Tuning a nanobody against a Mikania micrantha protein

The surface this nanobody covers is a largely helical patch, mixing charged and hydrophobic side chains and bordered by loops, on a DUF4219 domain-containing protein from Mikania micrantha. Every structure and outcome here comes from a prediction model, and nothing has been measured at the bench.

Target sequence: MAALNKYDTENGTLNKPPMFTPDKYVKWKVRMEGFIRNQDFKLWKSVLEGPFIPTVPAAGAGGAPVPKDPALYSDEDYKRMEVDSKALWLIQMAIPNSIIHAFKKCKYAQELWNSLQQMYAGSDDVKEN

Starting nanobody: QVQLQESGGGLVQPGGSLRLSCSASGSIRGLFSLGWYRQALGKQRELVANIFFSGNTLYIDSVKGRFTISRDNAKNMVYLQMNSLKPEDTAVYFCNAPRFGYGGGGGEIDYWGQGTQVTVSS

The predicted pose of the binder on its target:
Amino acid sequence: MAALNKYDTENGTLNKPPMFTPDKYVKWKVRMEGFIRNQDFKLWKSVLEGPFIPTVPAAGAGGAPVPKDPALYSDEDYKRMEVDSKALWLIQMAIPNSIIHAFKKCKYAQELWNSLQQMYAGSDDVKEN
Amino acid sequence: QVQLQESGGGLVQPGGSLRLSCSASGSIRGLFSLGWYRQALGKQRELVANIFFSGNTLYIDSVKGRFTISRDNAKNMVYLQMNSLKPEDTAVYFCNAPRFGYGGGGGEIDYWGQGTQVTVSS
Repeated sequence: MAALNKYDTENGTLNKPPMFTPDKYVKWKVRMEGFIRNQDFKLWKSVLEGPFIPTVPAAGAGGAPVPKDPALYSDEDYKRMEVDSKALWLIQMAIPNSIIHAFKKCKYAQELWNSLQQMYAGSDDVKEN
Repeated sequence: QVQLQESGGGLVQPGGSLRLSCSASGSIRGLFSLGWYRQALGKQRELVANIFFSGNTLYIDSVKGRFTISRDNAKNMVYLQMNSLKPEDTAVYFCNAPRFGYGGGGGEIDYWGQGTQVTVSS
């Protein structure tokens, strides 16, 4: 019987994320944060802080770094970018198909997370009326 | 441009197996994330399995332990081995590369195949 290790966990199985229920958004958000953190804390950092974006030094005078041409991404760039894509995928897995279509334009885990809050946290603001 | 073509679908009895193949018209190395999706009649398309550049894989819960996604960058192929098939696996299966072409997530560049029918019927 094979024991789970870092590579087996990453390649073989993910726990099922908590299913999104719009009428219980606040409860879901807490459970989903815990789920993501339990998978890998780097995933949660990507949700909070946004994705790794490869850059190169600006040509010439040493100005601020600029986005790297995707055609030139290295293997290491792809591995670092994978963190956000996995976080995004986990959040998408938690959302029913009938709902996820409203969020198809979200490119990053942070965007999707914030868009869900923007759309559904309004029910939690009813007390402020 | 990458174009994707699925094959390997068919009619199979419950408990049977099928191997879906997806051929790409260009190198799939630069395609960060590759996935299989399925759409049952009258339903919306759903993710089934995903494989990342690193070789890491993700599966929806209902197919874990039964389906295996893999990629062969040298042959520009993505595969889905489906074992222990059930009637609820009946759907058109699509190979997909992410819509969005940078930043490692879902993308605006949408590469989909035309689909291959899998029918599991008793």

Numbering runs sequentially along each chain and follows no antibody scheme. At the start, the binder's CDR1 and CDR2 loops lie along the target's helical stretch from D75 to W89, while CDR3 reaches the target's Y73 and K107. Each design adds one mutation to the running best and is compared with it.

1. What does F52K, an aromatic ring exchanged for a positive charge in CDR2, do to the starting design? Result: predicted binding is reduced. F52 rests against the target's E82, S85 and K86, and with lysine the model cannot place the binder reliably. Lysine might pair with E82, but it also approaches the like-charged K86 and lacks the ring's flat packing face. F52 stays.

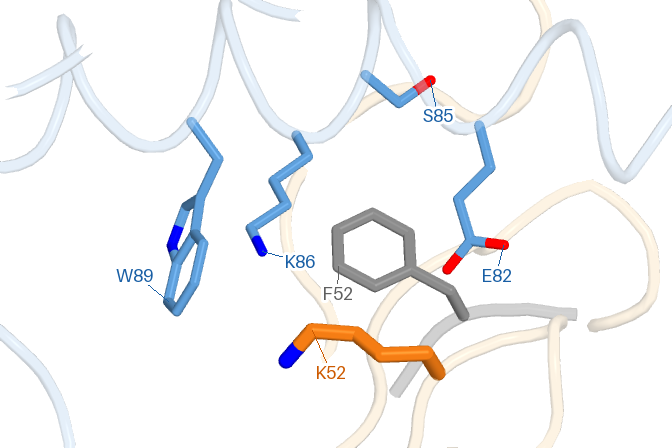
F52K beside the target's E82, S85, K86 and W89, with the old side chain gray, the new one orange and target residues blue. These views use one predicted model apiece and draw its polar contacts as dashes; the text follows the consensus of the predictions, so the two can differ.

2. How does the design respond to G103P, which stiffens a glycine run in CDR3? Result: predicted binding is essentially unchanged. G103 only grazes the target, including Y73 and M81, and proline makes no lasting contact. The binder shifts and its N56 loses a hydrogen bond to the target's E82, at no evident net cost. The mutation is not kept.

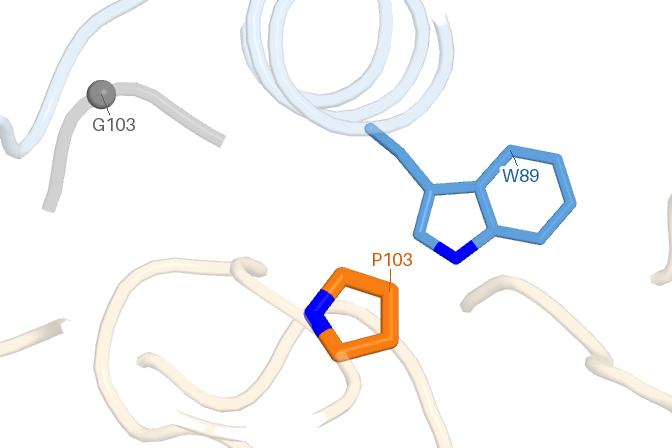
G103P near the target's W89, with the old binder laid onto the new pose.

3. What follows when F32K puts lysine in place of a CDR1 phenylalanine? Result: the design is a better predicted binder. F32 lies against the target's Y78, M81, E82 and S85, whereas K32 merely brushes S85. The binder settles differently, however, and its R29, F52 and F53 gain packing on the target's Y78, W89 and K79, respectively. The benefit probably comes from this repositioning. F32K joins the running best.

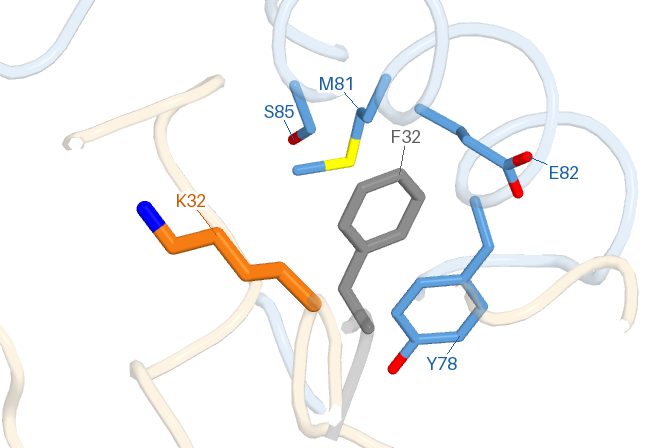
F32K with the target's Y78, M81, E82 and S85.

4. What is the effect of F52Y, which adds a hydroxyl to that CDR2 ring? Result: predicted affinity falls sharply. F52 now sits against the target's E82, S85, K86 and W89, and tyrosine yields no dependable pose. The fit may be too close for an extra polar atom, so phenylalanine remains.

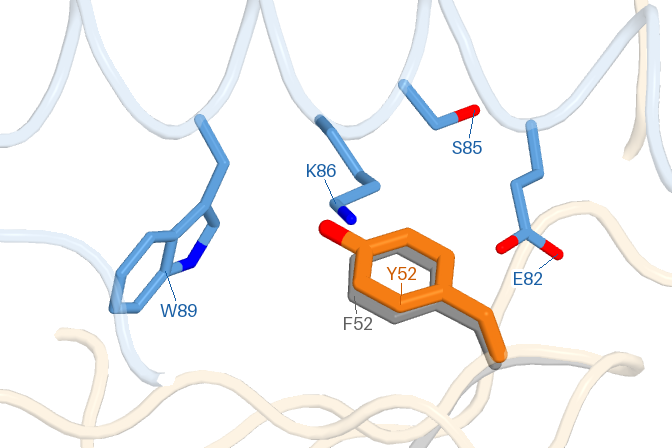
F52Y with the target's E82, S85, K86 and W89.

5. How does L58Q, a polar replacement in CDR2, compare? Result: it comes out behind in the prediction. L58 leans on the target's W89, and with glutamine the binder's placement becomes uncertain. An amide is plausibly a poorer partner than leucine's hydrocarbon for a tryptophan ring. L58 is retained.

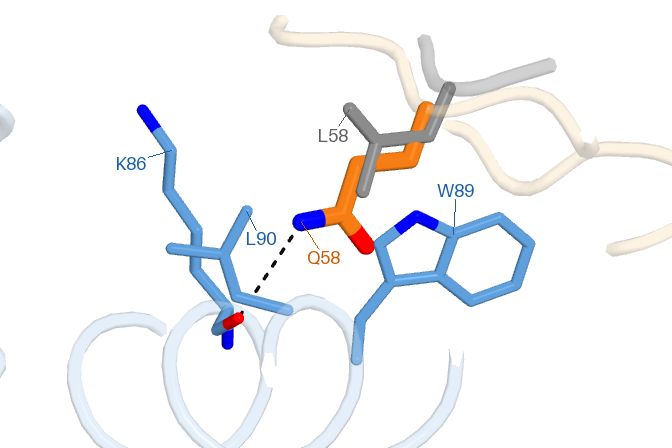
L58Q with the target's K86, W89 and L90.

6. What happens when G104V adds a branched side chain to CDR3? Result: the modelled interface deteriorates badly. G104 has no consistent contact with the target, yet the valine design has no trustworthy pose. The contacts do not explain this, although a change in loop shape is possible. The mutation is dropped.

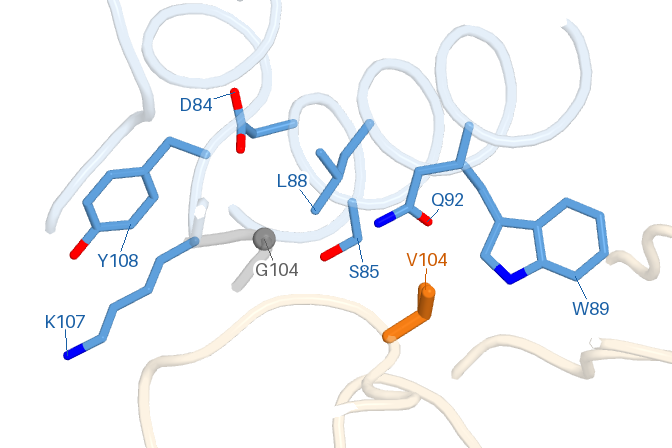
G104V near the target's S85, L88, W89 and Y108, with the variant laid onto the earlier design's pose.

7. Where does N56L, which makes a CDR2 position hydrophobic, leave the design? Result: it is a poorer predicted binder. In the running best, N56 only skims the target's E82 and K86, and leucine packs against K86. Added contact is not necessarily useful: leucine cannot hydrogen-bond with either charged group and may shield them from water. N56 stays.

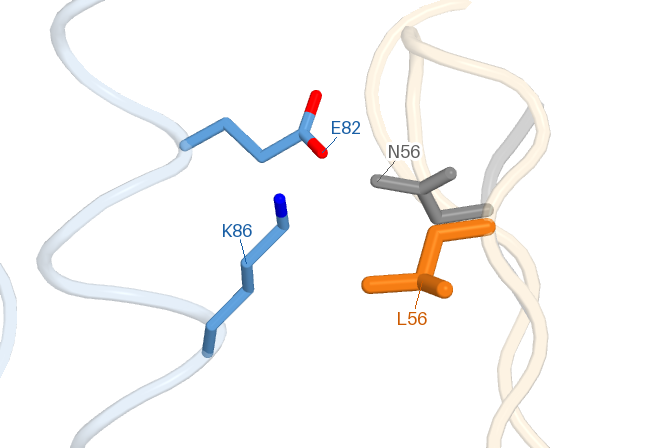
N56L with the target's E82 and K86.

8. What comes of F52H, a smaller and more polar ring in CDR2? Result: predicted binding is greatly reduced. Phenylalanine spans the target's E82, S85, K86 and W89, while histidine leaves the model unsure where the binder sits. Aromatic character alone seems insufficient at this position, and F52 is kept.

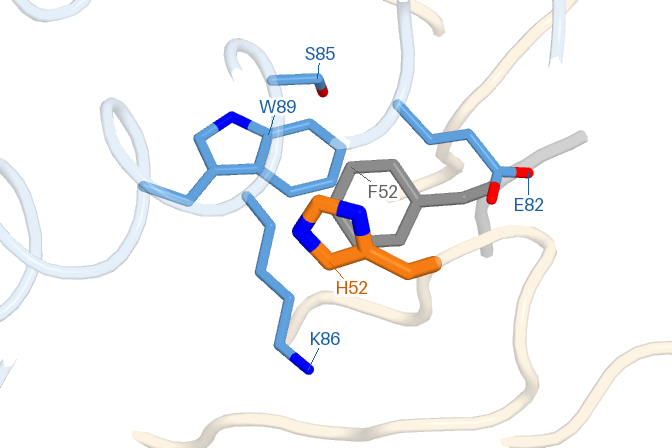
F52H with the target's E82, S85, K86 and W89.

9. How does CDR3 take G104W, the smallest residue exchanged for the largest? Result: the design comes out about level in the prediction. Where glycine makes no regular contact, tryptophan lightly touches the target's I53 and M81. The pose moves, and the binder's R29 loses its packing on the target's Y78. Since tryptophan is tolerated, bulk alone cannot explain the valine result. The running best keeps G104.

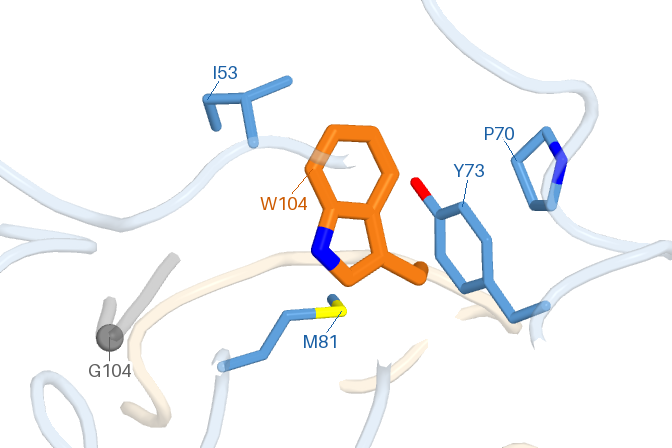
G104W with the target's I53, P70, Y73 and M81, the old binder laid onto the new pose.

10. What does L58T, a shorter side chain with a hydroxyl, do in CDR2? Result: predicted affinity falls steeply. Leucine packs on the target's W89, and threonine gives no reliable pose. As with glutamine, the likely problem is the loss of nonpolar cover for that ring, here compounded by shorter reach. L58 remains.

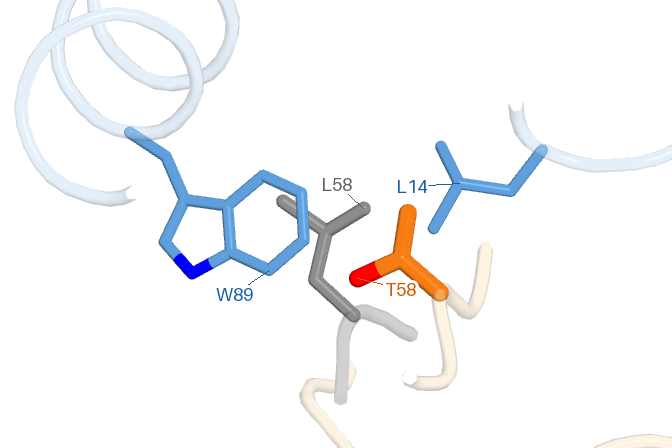
L58T with the target's L14 and W89.

11. What changes when F100W enlarges an aromatic residue in CDR3? Result: predicted affinity holds about steady. In the running best, F100 lies on the target's Y78 and M81, and tryptophan keeps both and adds Y73. The binder's K32, L47 and Y102 also gain packing on the target's S85, Q92 and P70, respectively. Why these extra contacts bring no clear gain is not apparent, and the mutation is not adopted.

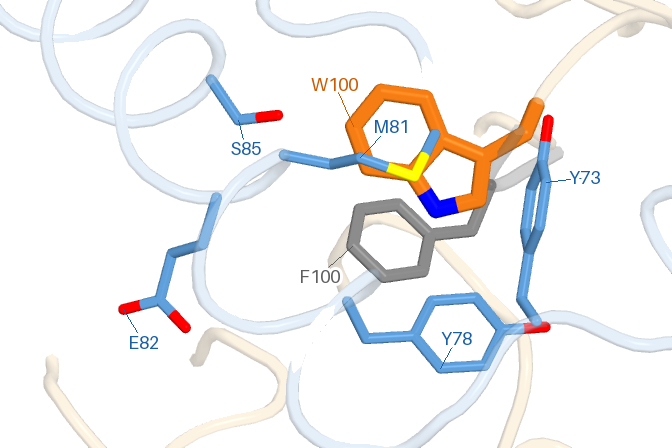
F100W with the target's Y73, Y78, M81, E82 and S85.

12. How does the design fare with N56S, a smaller polar residue in CDR2? Result: the modelled interface improves. Asparagine scarcely reaches the target's E82 and K86, but serine hydrogen-bonds to both as the pose adjusts. A hydroxyl can both donate and accept hydrogen bonds, which probably suits this pair of opposite charges in a way leucine cannot. The running best now carries F32K and N56S.

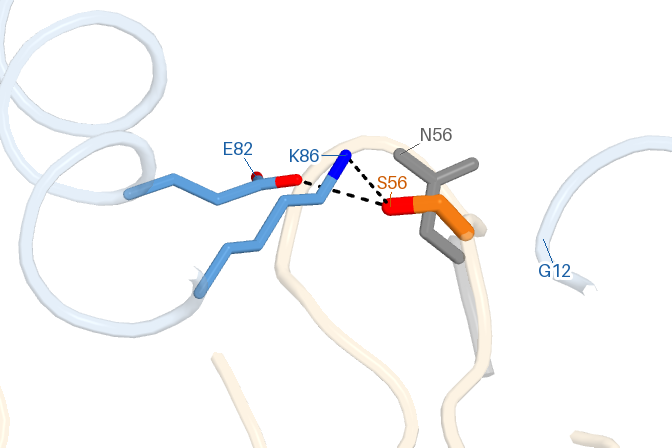
N56S with the target's G12, E82 and K86.

13. What does F52Y do in CDR2 now that serine occupies position 56? Result: the design comes out far behind in the prediction. Tyrosine keeps the packing on the target's E82 and K86 but loses S85 and W89. The binder's F53 also leaves the target's K79, while its R29 gains a hydrogen bond to the backbone of the target's Y73. The hydroxyl appears to prevent the ring from seating fully, and F52 stays.

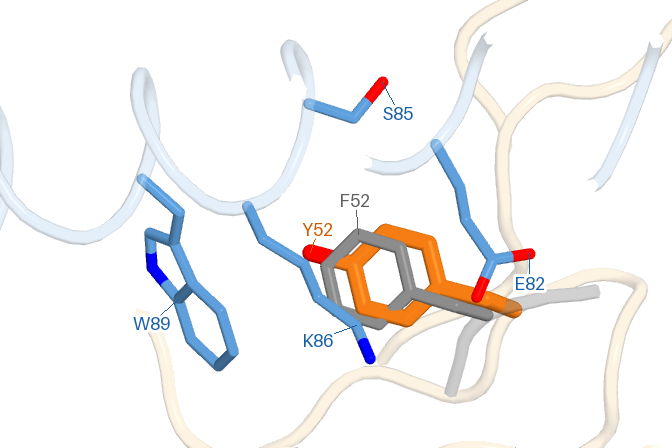
F52Y in the S56 design, with the target's E82, S85, K86 and W89.

14. And how does the CDR2 mutation L58Q behave alongside S56? Result: predicted binding is reduced. Leucine here touches both L14 and W89 of the target, whereas glutamine keeps only W89. The binder shifts, and its K32 gains packing on the target's S85. Reaching W89 is apparently not enough without a hydrophobic side chain, so L58 is retained.

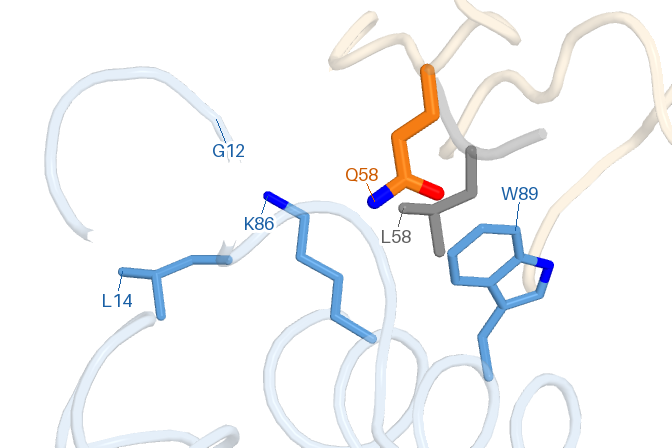
L58Q in the S56 design, with the target's G12, L14, K86 and W89.

15. What happens when G101W places a large ring in CDR3? Result: predicted affinity rises. The backbone of G101 hydrogen-bonds to the target's Y108, while W101 has no persistent target contact. In the shifted pose, the binder's F100 moves from the target's Y78 and M81 to K105 and K107, and its R99 packs on the target's K104. Tryptophan probably acts indirectly, by reshaping the loop. G101W joins the running best.

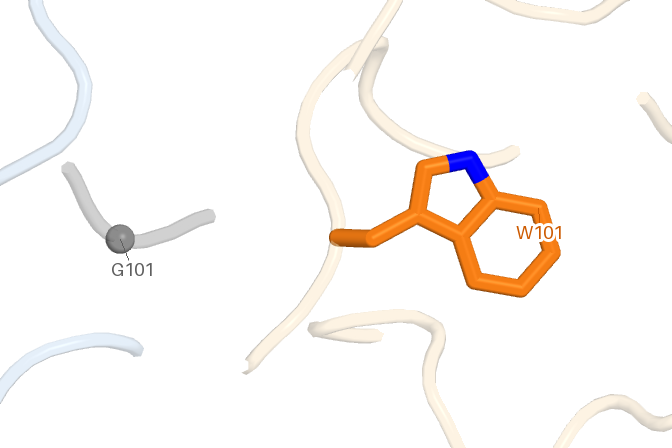
G101W, with the old binder laid onto the new pose and no target residue close enough to draw.

16. What is the effect of G104R, a long, positively charged residue in CDR3? Result: the design is a much poorer predicted binder. Neither glycine nor arginine holds a contact with the target, but the pose changes. The binder's K32 loses its hydrogen bond to the backbone of the target's K107, and its R99 and Y102 lose their packing on the target's K104 and Y78. New contacts from the binder's D61 to the target's K16, and a salt bridge from its E108 to the target's K107, do not compensate. Arginine may disturb the loop's arrangement, and G104 stays.

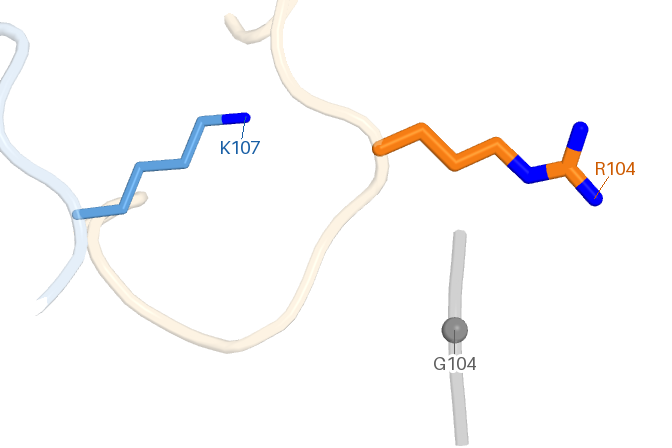
G104R near the target's K107, with the old binder laid onto the new pose.

The best design overall carries F32K, N56S and G101W. It is a far better predicted binder than the start, although confidence in its modelled interface is only moderate.

Final nanobody: QVQLQESGGGLVQPGGSLRLSCSASGSIRGLKSLGWYRQALGKQRELVANIFFSGSTLYIDSVKGRFTISRDNAKNMVYLQMNSLKPEDTAVYFCNAPRFWYGGGGGEIDYWGQGTQVTVSS

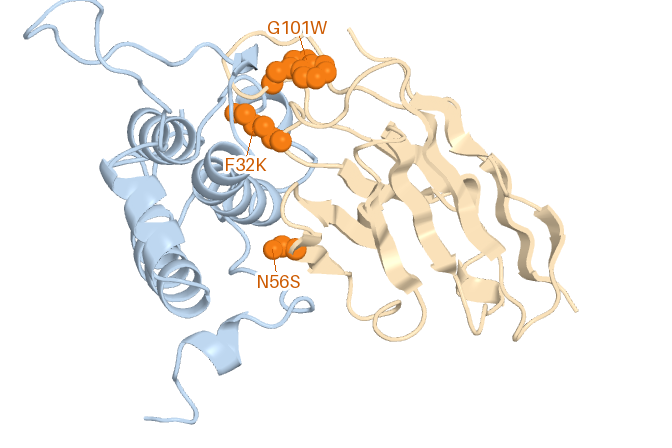
The final complex, with the target pale blue, the binder pale orange and the side chains changed from the start shown as orange spheres.

What does this target want from a binder? The predictions favor nonpolar packing around its W89: phenylalanine at binder position 52, which also covers the target's E82, S85 and K86, and leucine at 58. Beside these they favor a small polar residue at 56, where serine hydrogen-bonds to the target's K86 in the final model. The binder's R29 forms a salt bridge with the target's D75, its S54 hydrogen-bonds to E82, and its F53 and Y102 pack on Y78, though none of these four positions is varied.

Toward the target's loop from K104 to K107, the predictions favor lysine at binder position 32, which ends up hydrogen-bonded to the K107 backbone, and tryptophan at 101, which seems to help position R99 and F100. They disfavor lysine, tyrosine or histidine at 52, glutamine or threonine at 58, leucine at 56, and valine or arginine at 104, even though glycine there makes no steady contact.